# An antibody Fv against a PASTA domain

The binder covers a target surface made mostly of loops, rich in lysine and arginine and bordered by strands and a helix. The target is a PASTA domain-containing protein from Nocardiaceae, possibly just one domain of it.

Target: MPNVVCMNLQAAQNKIQEAGVWYSRSTDATGKGRRQVLDANWIVVAQTPNPGVLIGEGDAVLSVVKNGEPNSCR

Starting binder: VH: QVQLVQSGAEVKKPGSSVKVSCKASGYTFTDRYMHWVRQAPGQGLEWIGWIDPLDGETEYNEKFKGKATITADESTNTAYMELSSLRSEDTAVYYCAREGPGGGLDYWGQGTLVTVSS VL: DIQMTQSPSTLSASVGDRVTITCRSSQSIKQSNSEEYLEWYQQKPGKAPKLLIYKVSNLGSGVPARFSGSGSGTEFTLTISSLQPDDFATYYCFQAGNYSSTFGQGTKVEVK

The predicted pose of the binder on its target:
Amino acid sequence: MPNVVCMNLQAAQNKIQEAGVWYSRSTDATGKGRRQVLDANWIVVAQTPNPGVLIGEGDAVLSVVKNGEPNSCR
Amino acid sequence: QVQLVQSGAEVKKPGSSVKVSCKASGYTFTDRYMHWVRQAPGQGLEWIGWIDPLDGETEYNEKFKGKATITADESTNTAYMELSSLRSEDTAVYYCAREGPGGGLDYWGQGTLVTVSS
Amino acid sequence: DIQMTQSPSTLSASVGDRVTITCRSSQSIKQSNSEEYLEWYQQKPGKAPKLLIYKVSNLGSGVPARFSGSGSGTEFTLTISSLQPDDFATYYCFQAGNYSSTFGQGTKVEVK
Repeated sequence: MPNVVCMNLQAAQNKIQEAGVWYSRSTDATGKGRRQVLDANWIVVAQTPNPGVLIGEGDAVLSVVKNGEPNSCR
Repeated sequence: QVQLVQSGAEVKKPGSSVKVSCKASGYTFTDRYMHWVRQAPGQGLEWIGWIDPLDGETEYNEKFKGKATITADESTNTAYMELSSLRSEDTAVYYCAREGPGGGLDYWGQGTLVTVSS
Repeated sequence: DIQMTQSPSTLSASVGDRVTITCRSSQSIKQSNSEEYLEWYQQKPGKAPKLLIYKVSNLGSGVPARFSGSGSGTEFTLTISSLQPDDFATYYCFQAGNYSSTFGQGTKVEVK
């Protein structure tokens, strides 16, 4: 599992794909249930599992907020 | 309870423009995408585009790029769709529809008939 | 753009019949986040469409349990287990995509 926290969602998914895993999961961290339509406009604020853990298809979960929403990334 | 109330029917001449409004109530307007869909008489549904009222992000069906402009005013909880350079082929009922949690257009406006005739 | 093709275009049925409508996409609609945003809508003349199914198989709020959705990738179905008088209508599939969204051409379910 690569380290993708604070990347935009598109870049995070590309990095997971470079690690040999084609499908991941994403969720709206605010709980509002918004669909991530344009992935570059979302920022990853949490991931499971931690970096370095071996993953298969669908194991990675990326919690995201929209760019400009409150988060701890700079 | 969620409501989407659209502006009234319009009769327009070819070459003019029209702006249809969609006033939302019963939910936080900036939490949900708003879609626009049209239906010409006797025809199927055609997706025009959507807006995120939170930040003004839009995406359009390629057919409507340069034709339709979708905006939102969060101070009035109102989405707008403007059609330019109207042709008779643009005669249709135009709907706004809210995207619900997890997806799906769960609430629709009543529709606005736009008639384009000389 | 992803094209959505429904079959049949028109279907004649009687109350109590099991009805199946198919929607095919020109390419897989499965996204990098593993989701398939495939939806089904019902429309009666002079009325706005009503959401039946979202994300392939989830029932919309207040939708009767006789409606179900299934499928994956490029082929999806809407099933009405026992057709009721209220179910004579036109049905549309819809894919909500990253770059564009597309309705199918519709399937009219009419009285046999």

All structures and outcomes here are computed, and none has been checked by experiment. Numbering runs sequentially along each chain, with no antibody numbering scheme. Binder residues are marked heavy or light, and all others belong to the target. Each variant is compared with the incumbent, the best design so far, and a mutation is carried forward only when its variant takes that place.

## Target S24 and the lysines

Q: Light S32 makes a backbone-to-backbone hydrogen bond with target S24. Following light S32N, how does predicted binding compare with the incumbent's?

A: It is comparable. Asparagine keeps the same bond, which needs no particular side chain, and adds no contact.

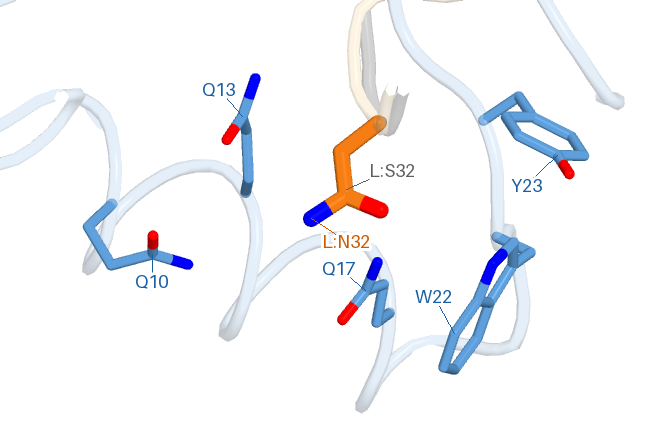
Light S32N near target Q10, Q13, Q17, W22 and Y23, with the old side chain gray, the new one orange and target residues blue. These views use one predicted model apiece and draw its polar contacts as dashes; the text goes by what most predictions agree on, which may be fewer bonds.

Q: Heavy D52 forms a salt bridge with target K66. What is the impact of heavy D52E on predicted binding strength?

A: It decreases. Glutamate keeps the bridge and packs against K66, and heavy W50 reaches L38, but heavy D55 stops packing on K66. The longer acid may crowd its neighbour.

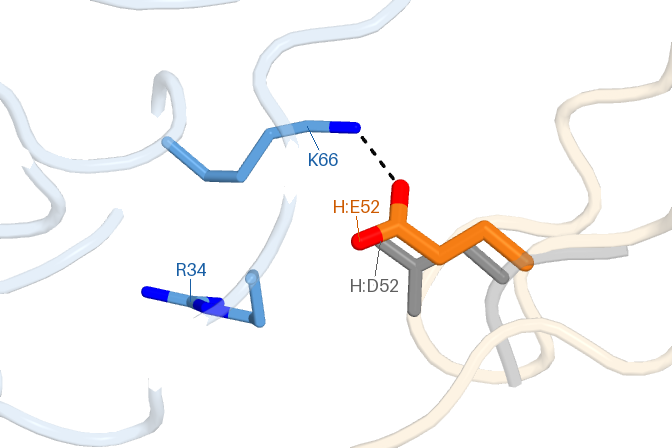
Heavy D52E with target R34 and K66.

Q: Heavy D31 lies against target K32 and forms a salt bridge with it. How does heavy D31N rate?

A: Neutral for predicted binding, most likely. Asparagine still lies against the lysine and hydrogen-bonds to it, so the charge seems dispensable.

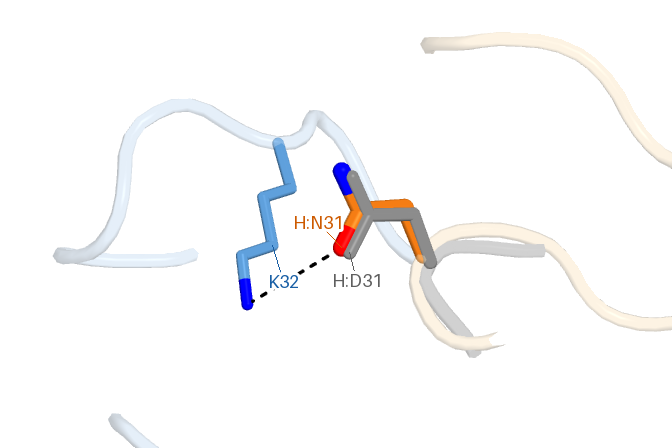
Heavy D31N with target K32.

## Around target R35 and V37

Q: Light Y37 packs against target R35. Does light Y37P weaken or strengthen the modelled association?

A: It weakens it greatly. Proline makes no lasting contact. The arginine loses an aromatic surface to rest on, and proline's constrained backbone may also distort CDR-L1.

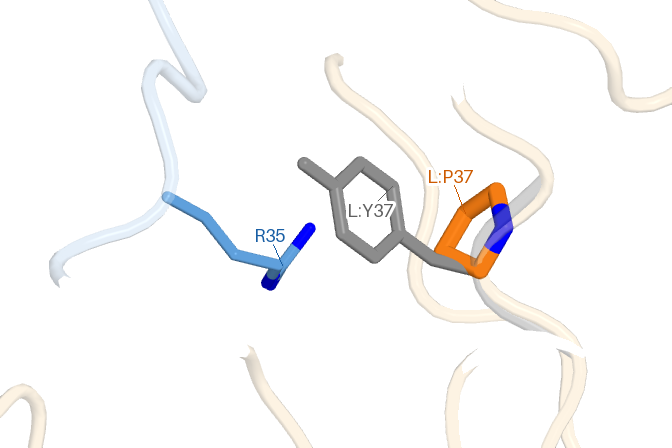
Light Y37P with target R35.

Q: Light A96 only grazes target R35. If the incumbent acquires light A96Y, which way does predicted binding move?

A: Downward, most likely. Tyrosine packs on R35, but light G97 loses its backbone hydrogen bond to that arginine and heavy Y33 loses contact with V37. The ring probably disturbs a site that is already well filled.

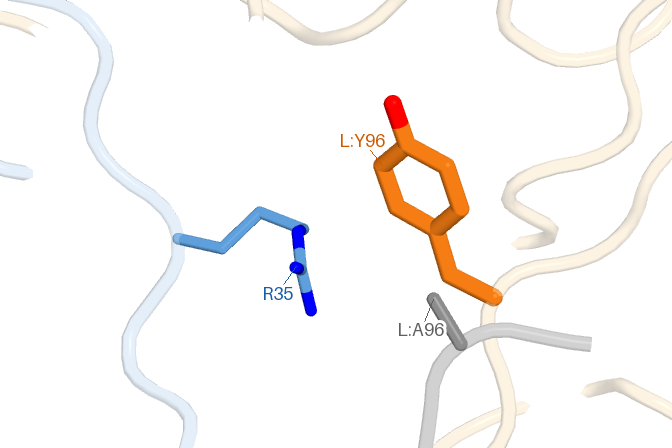
Light A96Y with target R35.

Q: Heavy Y33 packs on target R35 and V37 and hydrogen-bonds to the R35 backbone. After heavy Y33T, is the binder predicted to attach better?

A: No, less well. Threonine holds no steady contact, and the bond from light N33 to S26 also disappears. Threonine has a hydroxyl but is probably too short to deliver it.

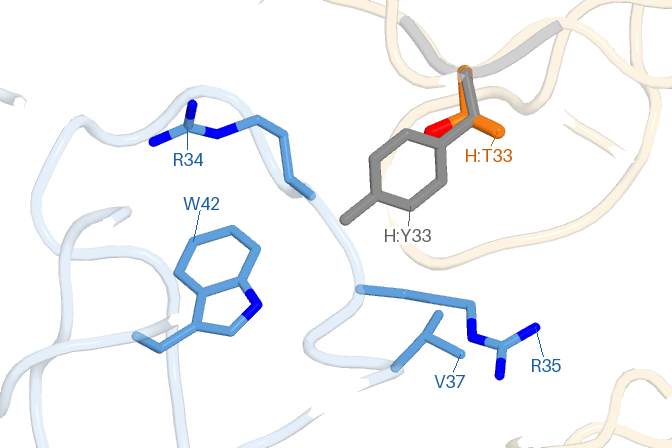
Heavy Y33T with target R34, R35, V37 and W42.

Q: Heavy W50 rests against target V37. Following heavy W50I, how does predicted binding compare?

A: It is better, and this variant becomes the incumbent. Isoleucine only brushes R35 and V37, but light S32 gains a hydrogen bond to Q17 and light N98 gains one to the Q36 backbone. Removing the bulky ring may let the light chain settle closer.

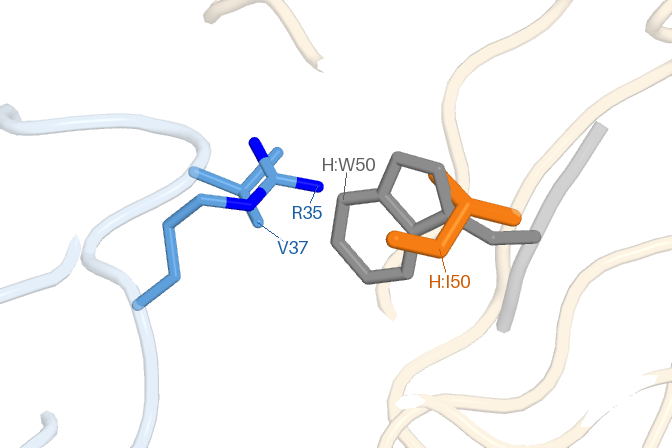
Heavy W50I with target R35 and V37.

## The light-chain loops and the CDR-H2 rim

Q: Light N33 packs on target R25 and hydrogen-bonds to S26. What does light N33D do to predicted binding strength?

A: It decreases. Aspartate touches S26 but loses the bond and the R25 contact. Light S32 exchanges its bonds with Q17 and the S24 backbone for bonds with Q13 and D39. Despite the nearby arginine, an acid seems a poor substitute, perhaps because it cannot donate a hydrogen bond as the amide can.

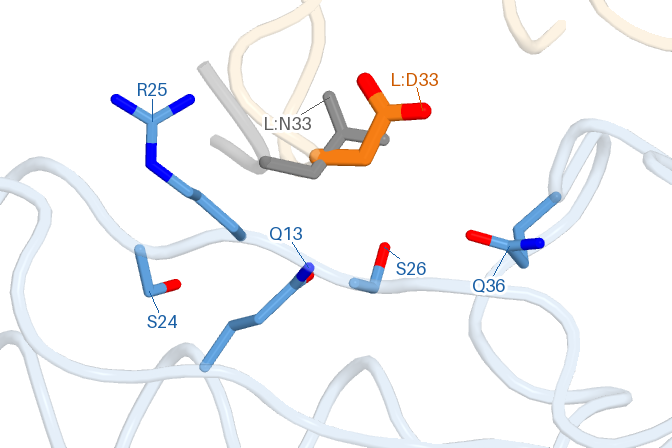
Light N33D with target Q13, S24, R25, S26 and Q36.

Q: Light N98 hydrogen-bonds to the backbone of target Q36 and V37. How does light N98S rate?

A: Most likely neutral for predicted binding. Serine keeps only the V37 bond, and light S32 loses its bond to Q17. Neither lost bond appears essential.

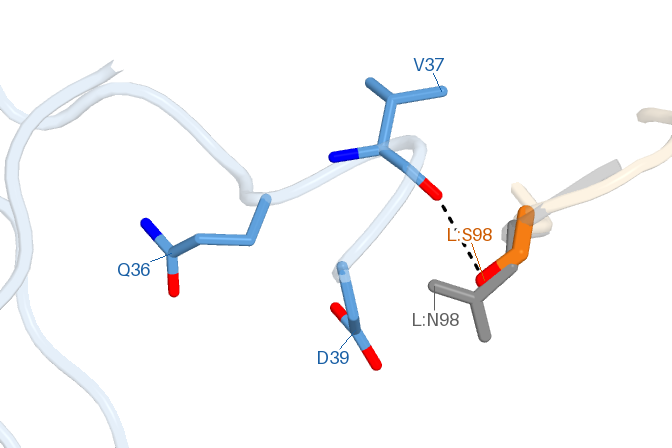
Light N98S with target Q36, V37 and D39.

Q: Heavy L54 lies against target E69. Does heavy L54R weaken or strengthen the modelled association?

A: It does neither. Arginine packs on K66 and E69, forms a salt bridge with E69 and bonds to the N67 backbone, but sits near the positive R34 and K66. Heavy E57 also loses its packing on N41, and light S32 its Q17 bond. Gains and costs plausibly cancel.

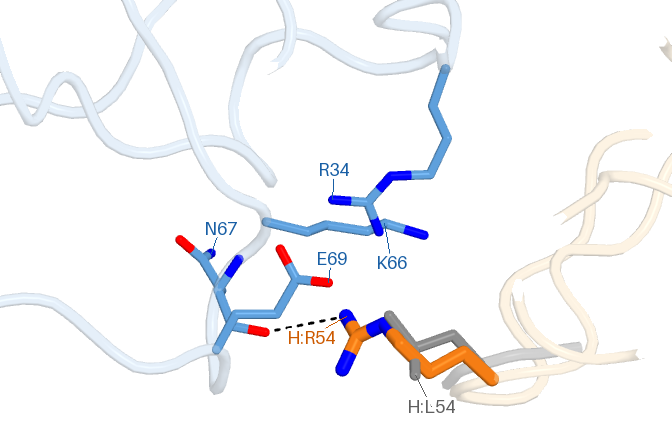
Heavy L54R with target R34, K66, N67 and E69.

Q: Light Y99 packs against target L38. With light Y99N, which way does predicted binding move?

A: Probably nowhere. Asparagine has no steady contact, and light N98 loses its Q36 bond. The ring's contact with L38 seems to contribute little.

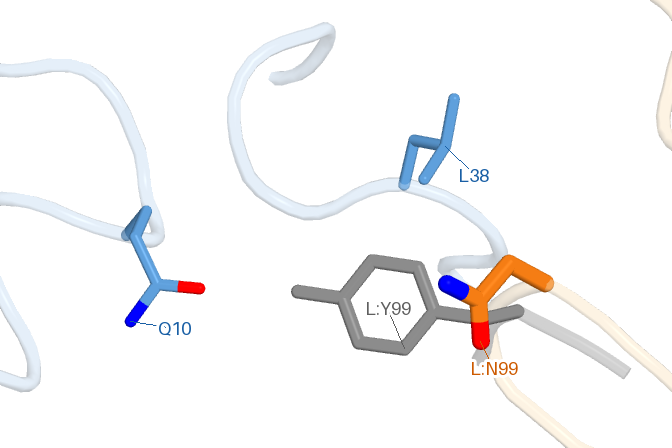
Light Y99N with target Q10 and L38.

Q: Light Y99V replaces that same ring beside target L38 with a small hydrophobic group. Is the binder predicted to attach better?

A: No, about as before. Valine also makes no lasting contact, again suggesting that the interface does not rely on this side chain.

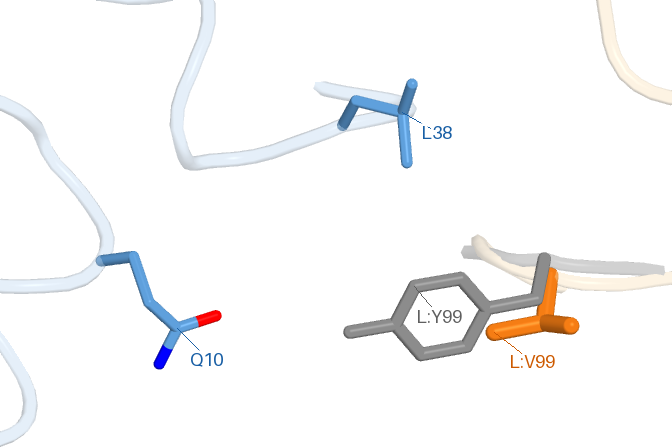
Light Y99V with target Q10 and L38.

## The target's helix and central loop

Q: In the incumbent, light S32 touches target Q13 and hydrogen-bonds to Q17 and, through its backbone, to S24. Following light S32L, how does predicted binding compare?

A: It is better, and this variant, which retains heavy W50I, becomes the incumbent. Leucine gives up the Q17 bond but keeps the backbone pairing with S24 and packs on Q13, Q17 and W22. Its nonpolar bulk probably covers the tryptophan and the glutamine stems in a way that serine and asparagine do not.

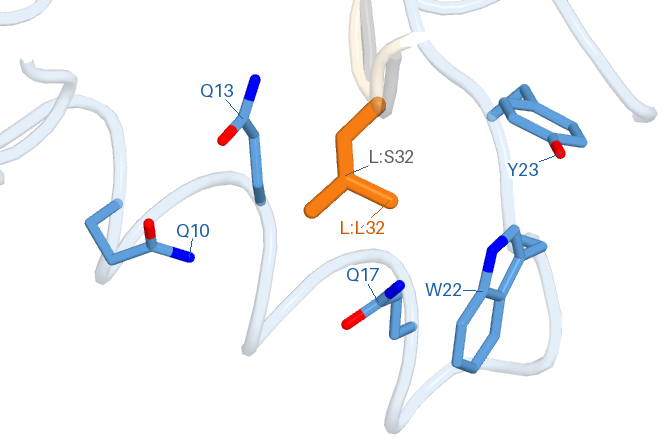
Light S32L with target Q10, Q13, Q17, W22 and Y23.

Q: Heavy Y33 still packs on target R35 and V37 and bonds to the R35 backbone. What is the impact of heavy Y33F on predicted binding strength?

A: It decreases. Phenylalanine packs on R34, R35 and V37 but lacks the hydrogen bond. Light N98 trades its Q36 and V37 bonds for one to D39, and heavy D55 stops packing on K66. New R35 contacts from heavy E99 and light A96 do not compensate. Taken with the threonine variant, this suggests a need for a hydroxyl held at the ring's full reach.

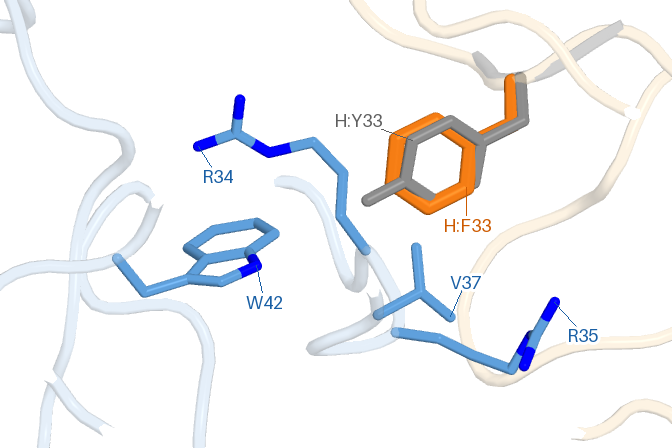
Heavy Y33F with target R34, R35, V37 and W42.

Q: Light Y99 has no steady target contact in the present incumbent. How does light Y99E rate?

A: Neutral again for predicted binding, most likely. Glutamate packs on L38, light N98 shifts a bond from the V37 backbone to that of L38, and heavy E99 packs on R35. The position appears to tolerate varied chemistry.

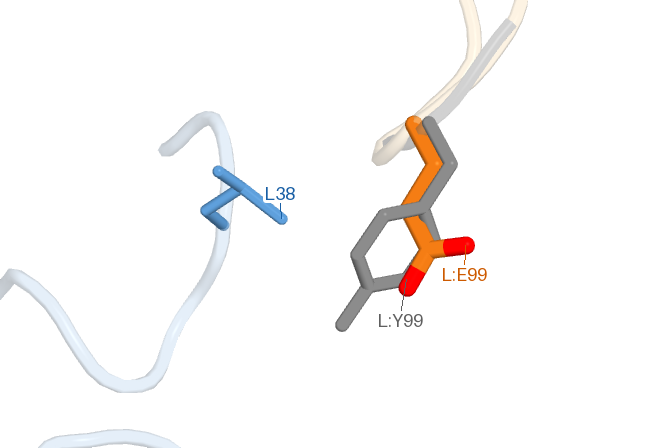
Light Y99E with target L38.

## Target K66 and the CDR-L1 edge

Q: Heavy E57 packs on target L38 and N41, hydrogen-bonds to N41 and forms a salt bridge with K66. Does heavy E57K weaken or strengthen the modelled association?

A: It weakens it. Lysine keeps only the N41 packing. Heavy E99 gains packing on R35, but heavy D55 loses its packing on K66, and light N98 loses both bonds to the target backbone. Reversing the charge probably disrupts the acidic cluster around K66.

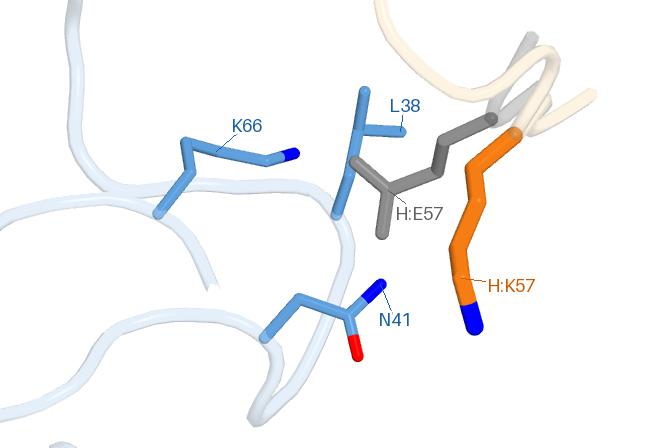
Heavy E57K with target L38, N41 and K66.

Q: Light N33 now packs on target R25 and S26 and bonds to S26. With light N33S, which way does predicted binding move?

A: Downward, most likely. Serine merely skims Q13, S24, R25 and S26. Like aspartate, it loses the S26 bond and the R25 packing, so asparagine's reach and amide probably both matter.

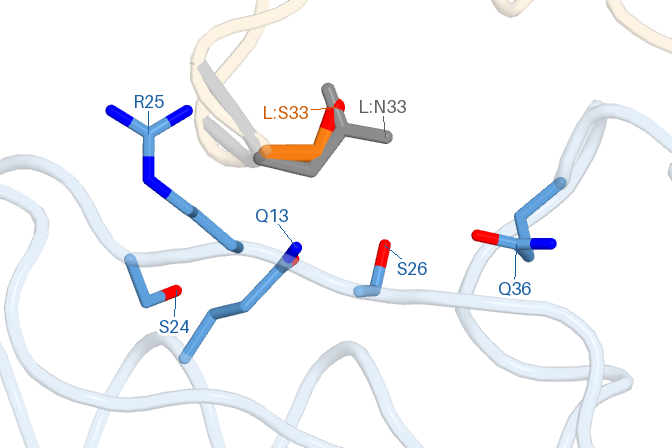
Light N33S with target Q13, S24, R25, S26 and Q36.

Q: Light K30 lies against target Y23. After light K30R, is the binder predicted to attach better?

A: No, about as before. Arginine makes the same contact, and either long, basic side chain seems able to rest on the ring.

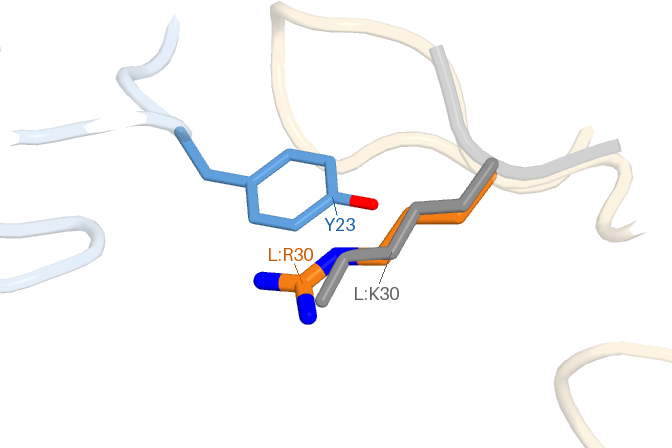
Light K30R with target Y23.

## What this target wants

The best design carries heavy W50I and light S32L. Its interface is confidently modelled, and it is predicted to bind far better than the starting design.

Final binder: VH: QVQLVQSGAEVKKPGSSVKVSCKASGYTFTDRYMHWVRQAPGQGLEWIGIIDPLDGETEYNEKFKGKATITADESTNTAYMELSSLRSEDTAVYYCAREGPGGGLDYWGQGTLVTVSS VL: DIQMTQSPSTLSASVGDRVTITCRSSQSIKQLNSEEYLEWYQQKPGKAPKLLIYKVSNLGSGVPARFSGSGSGTEFTLTISSLQPDDFATYYCFQAGNYSSTFGQGTKVEVK

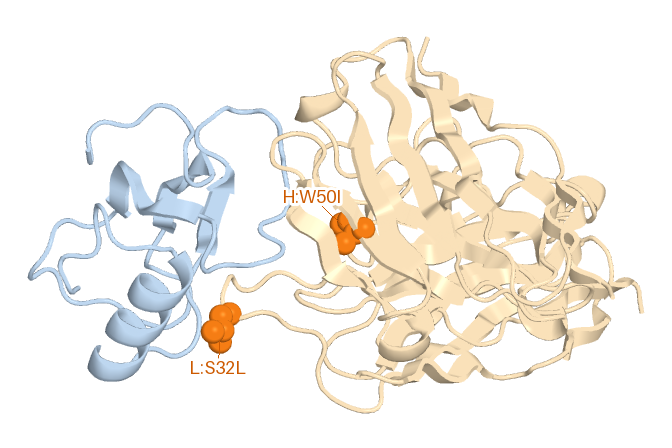
The whole final complex, with the target pale blue, the binder pale orange and the side chains that differ from the start as orange spheres.

The predictions favor an interface centred on target R35, with tyrosines at heavy 33 and light 37, a salt bridge from heavy E99 and a backbone bond from light G97. Nearby, they favor modest size: alanine over tyrosine at light 96, and isoleucine over tryptophan at heavy 50.

Target K66 is served by three acids, heavy D52, D55 and E57, with the shorter acid preferred at heavy 52. In CDR-L1, the predictions favor leucine at light 32 against target Q13, Q17 and W22, and asparagine at light 33 against R25 and S26, alongside backbone pairing with S24.

Heavy 31 and 54 and light 30, 98 and 99 tolerate the substitutions tried without predicted gain. The predictions argue against proline at light 37, added bulk at light 96, a positive charge at heavy 57, and replacements that give up the hydrogen bonds of heavy Y33 or light N33.